The target is carbon monoxide dehydrogenase subunit G, or possibly one domain of it. Its binding site combines strands, loops and helices, with a largely hydrophobic surface and a few charged side chains. The starting binder was a 74-residue minibinder with three helices.

Target sequence: MEFNGTFELEGTTTEDVWLALSDPALVQSALPGCEFLVRVDDDDVDFDALHEAHADDERELTGDPDVIESRAFEEGGRYAALVQVSVGPVNPSFETVVTIDHREFPEMEASGEGSSGDSSFEMTSGMTLSETDDGVAVDWETEADVFGRIAQMGQRVVNPVANQVVKRFFSSIQGELRDLQLADPDESTPKRSLTDRLLGRSAGDKE

Starting binder: NEIDLEDYNEEERSFIKIVLYLADRFIRYLKENGKFISPEFFKERVLQFLITAVLVLDSEDAEEVLKEIEEEEQ

The two are predicted to dock like this:
């Protein structure tokens, strides 16, 4: 499956966006359910040991370039992550190792594989920054292959369900936009900081 | 445009019910954790949901979700 898109960030520069997206702490905070995202050097990754070591991972988000550069993603680097979300009565999780395949301003590419039980997936991702009149455009692309029970259902079942899923996500966004428009009669939204925009936060949210 | 479950067999119905339940709960999870769905991240959140759904469907968690759905239908 292939996903791609462009989003625009006003009032900022490609250098500032690049710095922010180079920070594993910010990326960890931006990914829902990400328990840790840390550099690893070994071929065999012990996710239980990493989870225990990082149970209280509290790397502070910062705008300080020296701090970010000291921990930034490196080309050829490998990063282990554990993602766990809570959906109703269950808490699905997966373990992944991501390799930074290419990192040269304004482009970054990564690949990863993850697993949980009998399920596995492989992903490749790319990102390119460019200047716009009012800020920065982020062009992103992700290719993922998905295995398991979904592949066995057939399109007669999968297609109607996929359409309903997209509709529910889109309706949730429309509801949020409508509420914001009612709070601002000029139909503008409150401005968000670069960090808040990259984390997917609404304006005025607290950490 | 709701899906008419009478058009599907029992296995297909279980699949449909689980995936749609998970979609609603994942959206709730995002909102409760300050990660609401914005237009900028729409496709990324859908991709993460797809991965989440596969993980549930391919595990014993699928039975737990079905049990919860049936209790809520009471």
């Amino acid at each position: 499956m292939e996903f791609n898109g462009t989003f625009e960030l006003e009032g900022t520069t490609t250098e500032d966006v690049w710095l922010a997206l180079s920070d594993p702490a910010l990326v960890q905070s931006a990914l829902p359910g990400c328990e840790f995202l840390v550099r690893v050097d070994d071929d065999d990754v012990d996710f239980d040991a990493l989870h225990e070591a990082h149970a209280d991972d509290e790397r502070e988000l910062t705008g300080d370039p020296d701090v970010i550069e000291s921990r930034a993603f490196e080309e050829g680097g490998r990063y282990a992550a554990l993602v766990q979300v809570s959906v109703g009565p269950v808490n699905p999780s997966f373990e992944t190792v991501v390799t930074i395949d290419h990192r040269e301003f304004p482009e970054m590419e990564a690949s990863g594989e993850g697993s949980s039980g009998d399920s596995s997936f492989e992903m490749t991702s790319g990102m390119t920054l460019s200047e716009t009149d009012d800020g920065v455009a982020v062009d992103w692309e992700t290719e993922a292959d998905v295995f398991g029970r979904i592949a066995q259902m057939g399109q007669r079942v999968v297609n109607p369900v996929a359409n309903q899923v997209v509709k529910r996500f889109f309706s949730s966004i429309q509801g949020e936009l409508r509420d914001l428009q009612l709070a601002d009669p000029d139909e503008s939204t409150p401005k968000r900081s670069l960090t808040d925009r990259l984390l997917g936060r609404s304006a005025g949210d607290k950490e | 445009n709701e899906i008419d479950l009478e058009d599907y067999n029992e296995e297909e119905r279980s699949f449909i019910k689980i995936v749609l339940y998970l979609a609603d709960r994942f959206i709730r999870y995002l909102k409760e954790n300050g990660k609401f769905i914005s237009p900028e991240f729409f496709k990324e959140r859908v991709l993460q949901f797809l991965i989440t759904a596969v993980l549930v469907l391919d595990s014993e968690d699928a039975e737990e979700v079905l049990k919860e759905i049936e209790e809520e239908e009471q």

Every structure and binding outcome described here was computed, and none was measured in an assay. A script chose the swaps, and each candidate was compared with the incumbent, the best design up to that point.

## Candidate 1: Q48→K

The binder with Q48→K was predicted to be a much weaker hit than the incumbent. Q48, in the binder's second helix, had rested against target P32 and hydrogen-bonded to its backbone. Lysine instead met target M1 and F3 and bonded to the backbone of E2. The pose shifted, breaking backbone hydrogen bonds from binder N1 to target Q164 and from binder L20 to target R168, so the cost may have extended well beyond the swapped position.

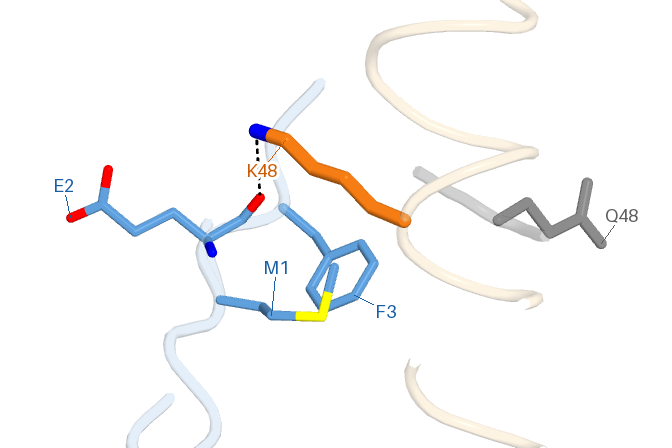
Q48→K near target M1, E2 and F3, with the old binder overlaid on the new pose, the old side chain gray, the new one orange and target residues blue. The close-ups each come from a single predicted structure, whose polar contacts are dashed; the text follows the consensus of the predictions, so the two can differ.

## Candidate 2: Q48→M

As a result of Q48→M, predicted affinity fell. Methionine is about as long as glutamine and stayed against target P32, but it has no amide to donate a hydrogen bond. Losing that bond plausibly explained the decline, though binder L57 also lost side-chain contact with target R149.

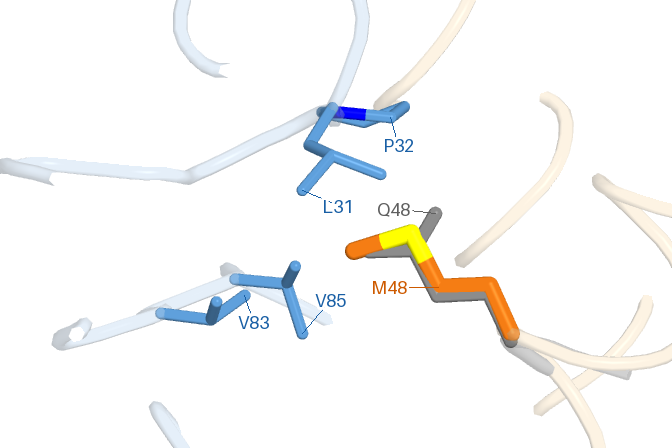
Q48→M beside target L31, P32, V83 and V85.

## Candidate 3: Q48→H

Modeling suggested that, upon Q48→H, the binder lost much of its affinity. Histidine left target P32 for T142, and the salt bridge between binder E40 and target R192 disappeared. Every replacement for Q48 had given up the hydrogen bond to P32, suggesting that glutamine's flexible amide suited the starting pose.

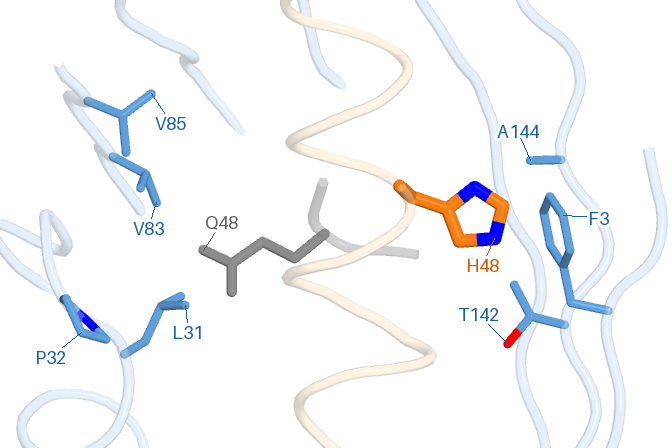
Q48→H among target F3, L31, P32 and T142.

## Candidate 4: E40→F

In comparison to the incumbent, the binder carrying E40→F showed a gain in predicted affinity. E40, in the second helix, had touched target F7 and paired with R192. In a shifted pose, phenylalanine lay against the target's strands at V98, A110, S111, M123 and S125. Covering this uncharged patch with an aromatic ring probably outweighed the lost salt bridge, although contacts changed elsewhere too. This candidate became the incumbent, and its new pose gave many binder residues different neighbors.

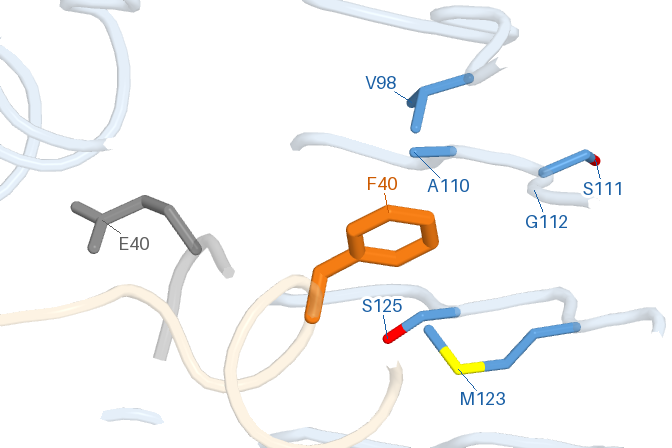
E40→F near target V98, A110, M123 and S125, with the old binder overlaid on the new pose.

## Candidate 5: A23→G

Carrying A23→G, the binder was expected to attach more firmly. A23, in the first helix, had leaned on target V165, which glycine only grazed. Binder L50 gained contact with target A162, while binder F26 and R45 lost target L31. Glycine usually destabilizes a helix, and these contacts did not clearly explain the gain, though removing the methyl may have let neighbors settle. The new incumbent carried both E40→F and A23→G.

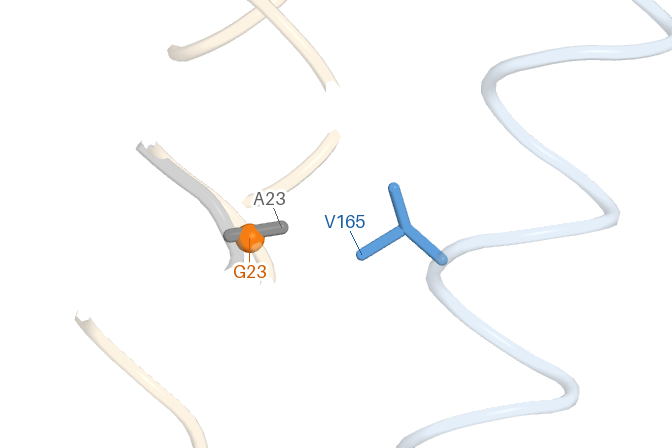
A23→G opposite target V165.

## Candidate 6: I3→V

The binder bearing I3→V was predicted to stick far worse than the incumbent. I3, in the binder's opening loop, had covered target P160, V161 and Q164. Valine, a carbon shorter, kept P160, V161 and a backbone hydrogen bond to Q164, but no longer nestled against Q164. Binder F36 also lost target A20. Reach may have mattered, yet such small changes hardly accounted for so large a drop.

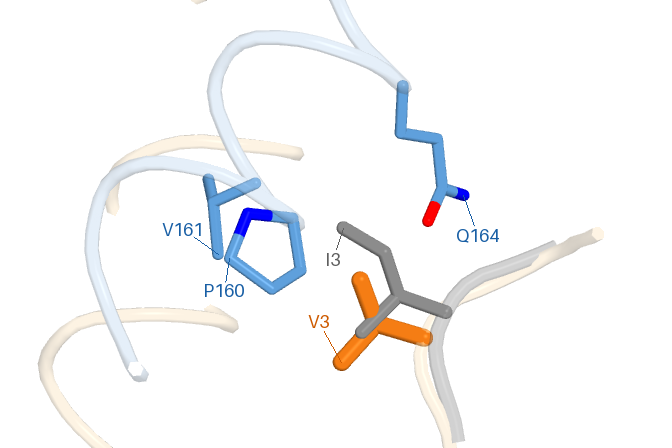
I3→V by target P160, V161 and Q164, with the old binder overlaid on the new pose.

## Candidate 7: E12→T

The binder with E12→T was a weaker predicted hit than the incumbent. E12, in the first helix, had formed a salt bridge with target R156. Short, neutral threonine preserved only the contact with target V157. Binder D7 and Y8 lost their hydrogen bonds to R156 too, suggesting that the glutamate had held the arginine in place for its neighbors.

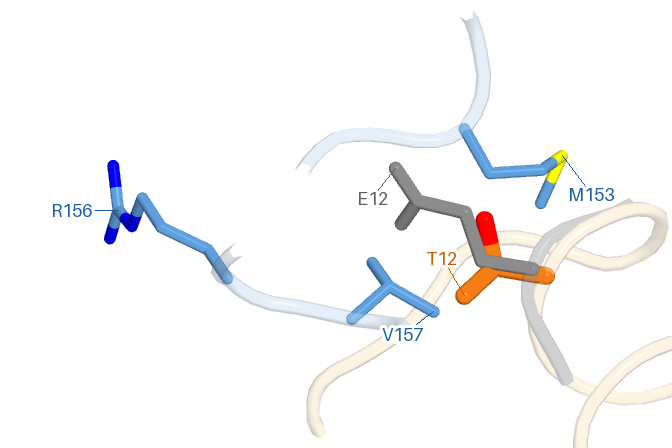
E12→T facing target M153, R156 and V157.

## Candidate 8: D61→G

As a result of D61→G, computed affinity dropped sharply. D61, in the third helix, had rested on target P89, and glycine scarcely reached it. Farther away, binder F15 lost target I150 and V158, and binder L20 lost target V161. A new salt bridge between binder E11 and target R149 did not make up the difference. Glycine may have loosened the helix and disturbed the wider fit.

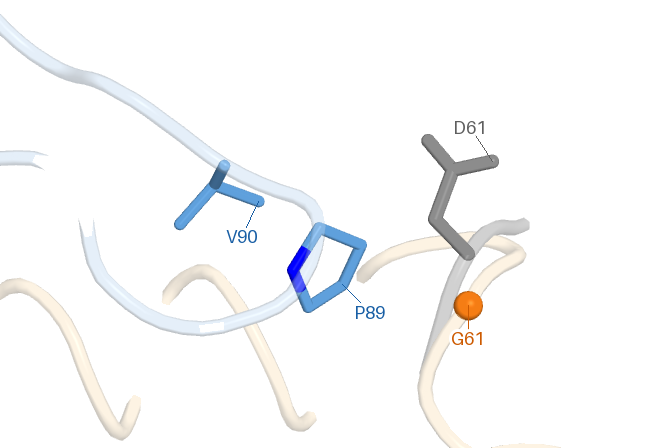
D61→G next to target P89 and V90.

## Candidate 9: E44→D

Modeling suggested that, upon E44→D, the binder lost a great deal of affinity. E44, in the second helix, had lain against target F121. Aspartate kept the charge but only brushed target L31. The pose moved, separating binder R25 from the backbone of target S86 and binder F26 from target P32. Glutamate's extra methylene had probably provided nonpolar reach toward F121.

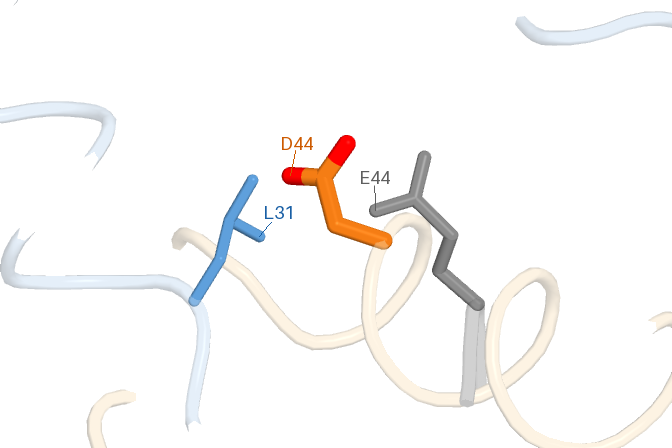
E44→D near target L31, with the old binder overlaid on the new pose.

## Candidate 10: L55→Y

In comparison to the incumbent, the binder carrying L55→Y showed essentially no change in predicted affinity. L55, late in the second helix, had touched target P92. Tyrosine kept that contact and added hydrogen bonds to target S116 and G117. Such bonds replace ones to water, which may be why they brought no clear benefit. The swap was not carried forward.

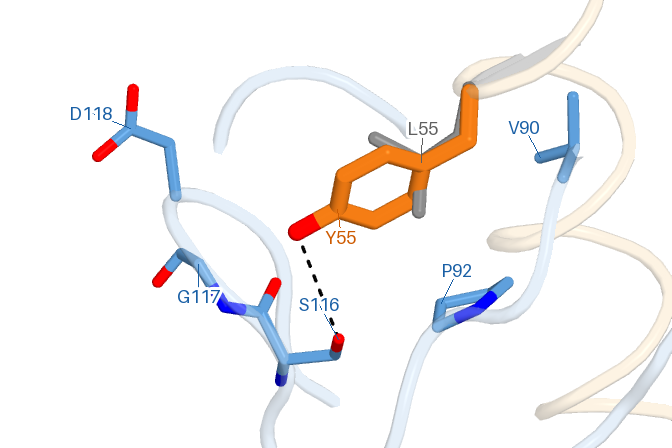
L55→Y among target P92, S116 and G117.

## Candidate 11: I37→K

Carrying I37→K, the binder was expected to attach much less firmly. I37, in the loop before the second helix, had sat among target A30, L31 and F169. Lysine abandoned them for target G200, and the pose shifted. Burying a charge among nonpolar side chains is costly, which likely drove the lysine out.

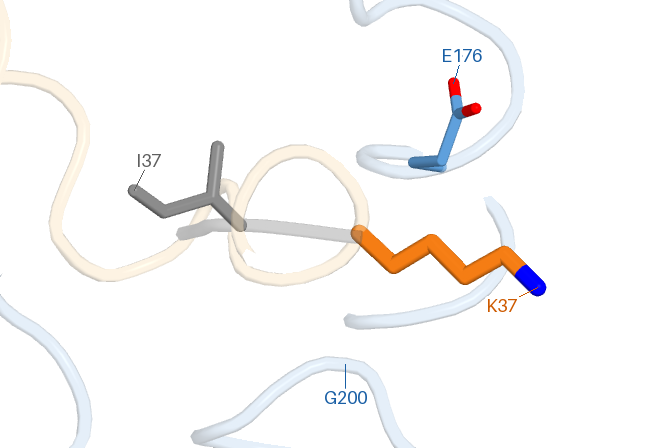
I37→K near target E176 and G200, with the old binder overlaid on the new pose.

## Candidate 12: F42→G

The binder bearing F42→G was predicted to stick about as well as the incumbent. F42, in the second helix, had pressed against target V165 and F169, whereas glycine made only glancing contact with F169. Neighbors may have compensated, since binder F26 reached target F169 and binder K43 reached target F170. The incumbent stayed, keeping F42.

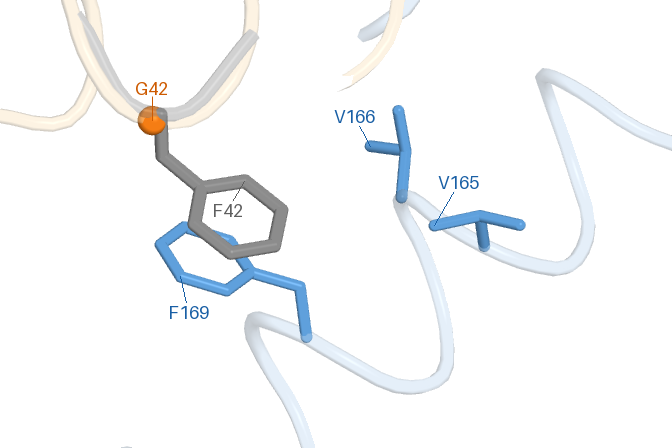
F42→G opposite target V165, V166 and F169.

## Candidate 13: T52→Y

The binder with T52→Y was predicted to be a far weaker hit than the incumbent. T52, in the second helix, had touched target V85 and P92. Tyrosine kept both and added F94, but binder R25 lost its hydrogen bond to target S86, and binder K35 and F36 lost target A30 and A20, respectively. The bulky ring may have crowded this spot and strained the interface elsewhere.

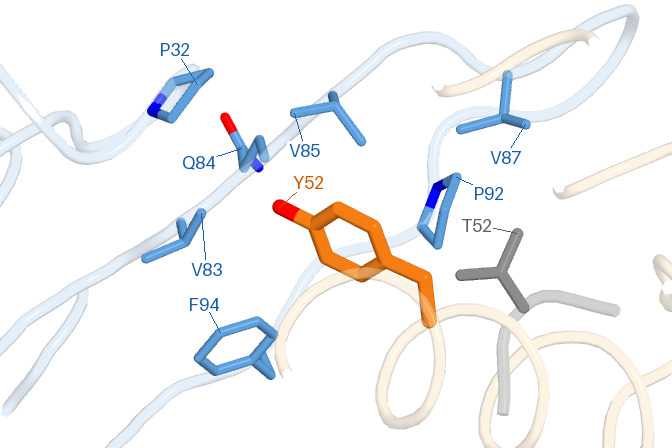
T52→Y among target V85, P92 and F94.

## Candidate 14: E44→L

As a result of E44→L, predicted affinity was neither clearly gained nor lost. Leucine preserved the glutamate's contact with target F121 and also met T96 and M123. Taken with the aspartate result, this suggested that reaching F121 mattered more than carrying a negative charge. The incumbent was retained.

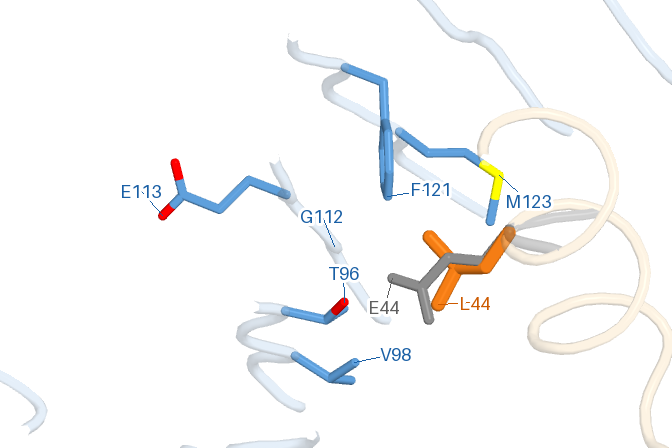
E44→L beside target T96, F121 and M123.

## Candidate 15: L47→N

Modeling suggested that, upon L47→N, the binder's affinity fell steeply. L47, midway along the second helix, had been surrounded by target M1, F121, M123 and A144. Asparagine kept only M123 and hydrogen-bonded to target T142 as the pose shifted. A polar amide was probably a poor substitute for leucine in this greasy pocket, even with a bonding partner.

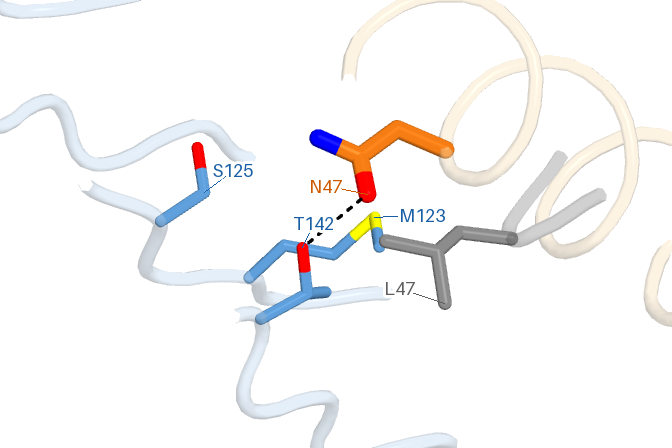
L47→N near target M123, S125 and T142, with the old binder overlaid on the new pose.

## Candidate 16: K43→L

In comparison to the incumbent, the binder carrying K43→L showed a loss of predicted affinity. K43, in the second helix, had stretched among target M123, W140, T142 and V166. Leucine exchanged V166 for F3 and kept the others. Lysine's long, flexible chain may have fitted better than a branched one, but the contacts left the reason uncertain.

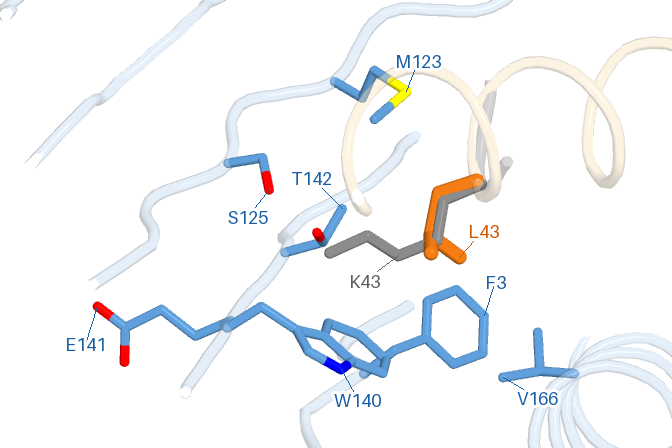
K43→L among target F3, M123, W140, T142 and V166.

## Candidate 17: L50→F

Carrying L50→F, the binder was expected to attach far less firmly. L50, in the second helix, had fitted against target I150, V158 and A162. Phenylalanine kept A162 but left the others for target M1. The pose moved, again parting binder R25 from target S86 and binder F26 from target P32. Both side chains are hydrophobic, so the ring's size and shape were the likely problem.

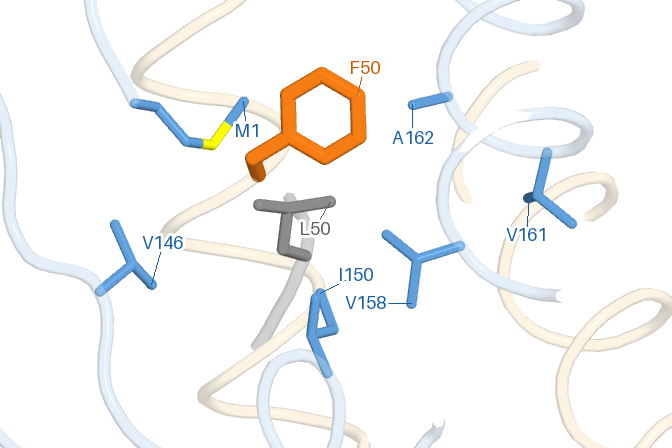
L50→F near target M1, I150, V158 and A162, with the old binder overlaid on the new pose.

## The resulting design

The best design overall was candidate 5, carrying E40→F and A23→G. It was predicted to bind far better than the starting binder, with a confidently modeled interface.

Final binder: NEIDLEDYNEEERSFIKIVLYLGDRFIRYLKENGKFISPFFFKERVLQFLITAVLVLDSEDAEEVLKEIEEEEQ

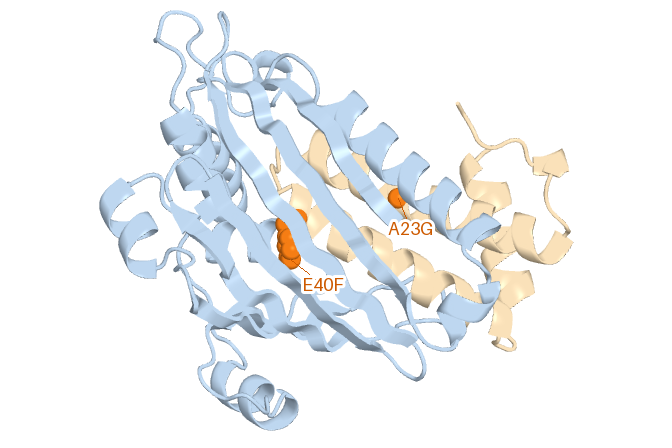
The whole final complex, with the target pale blue, the binder pale orange and the side chains that differ from the start as orange spheres.

## What this target wants

The predictions favored a binder whose second helix laid well-fitted side chains against the target's strands and helices. That meant an aromatic ring at binder position 40 toward target V98 and M123, leucines at 47 and 50, lysine at 43, and glutamate or leucine at 44 to reach target F121. Glutamine was preferred at 48, though this was tested only in the starting pose, and it later faced target F94 and F121.

Around that core, the models favored isoleucines at binder positions 3 and 37, glycine at 23, aspartate at 61, and glutamate at 12 to pair with target R156. Positions 42 and 55 tolerated the swaps tried there.

The predictions argued against charged or polar groups at 37 and 47, large rings at 50 and 52, and trimming the side chains at 3, 12, 44 or 61. Extra contacts alone did not ensure higher predicted affinity, and the models favored side chains that matched both the shape and the chemistry of their site.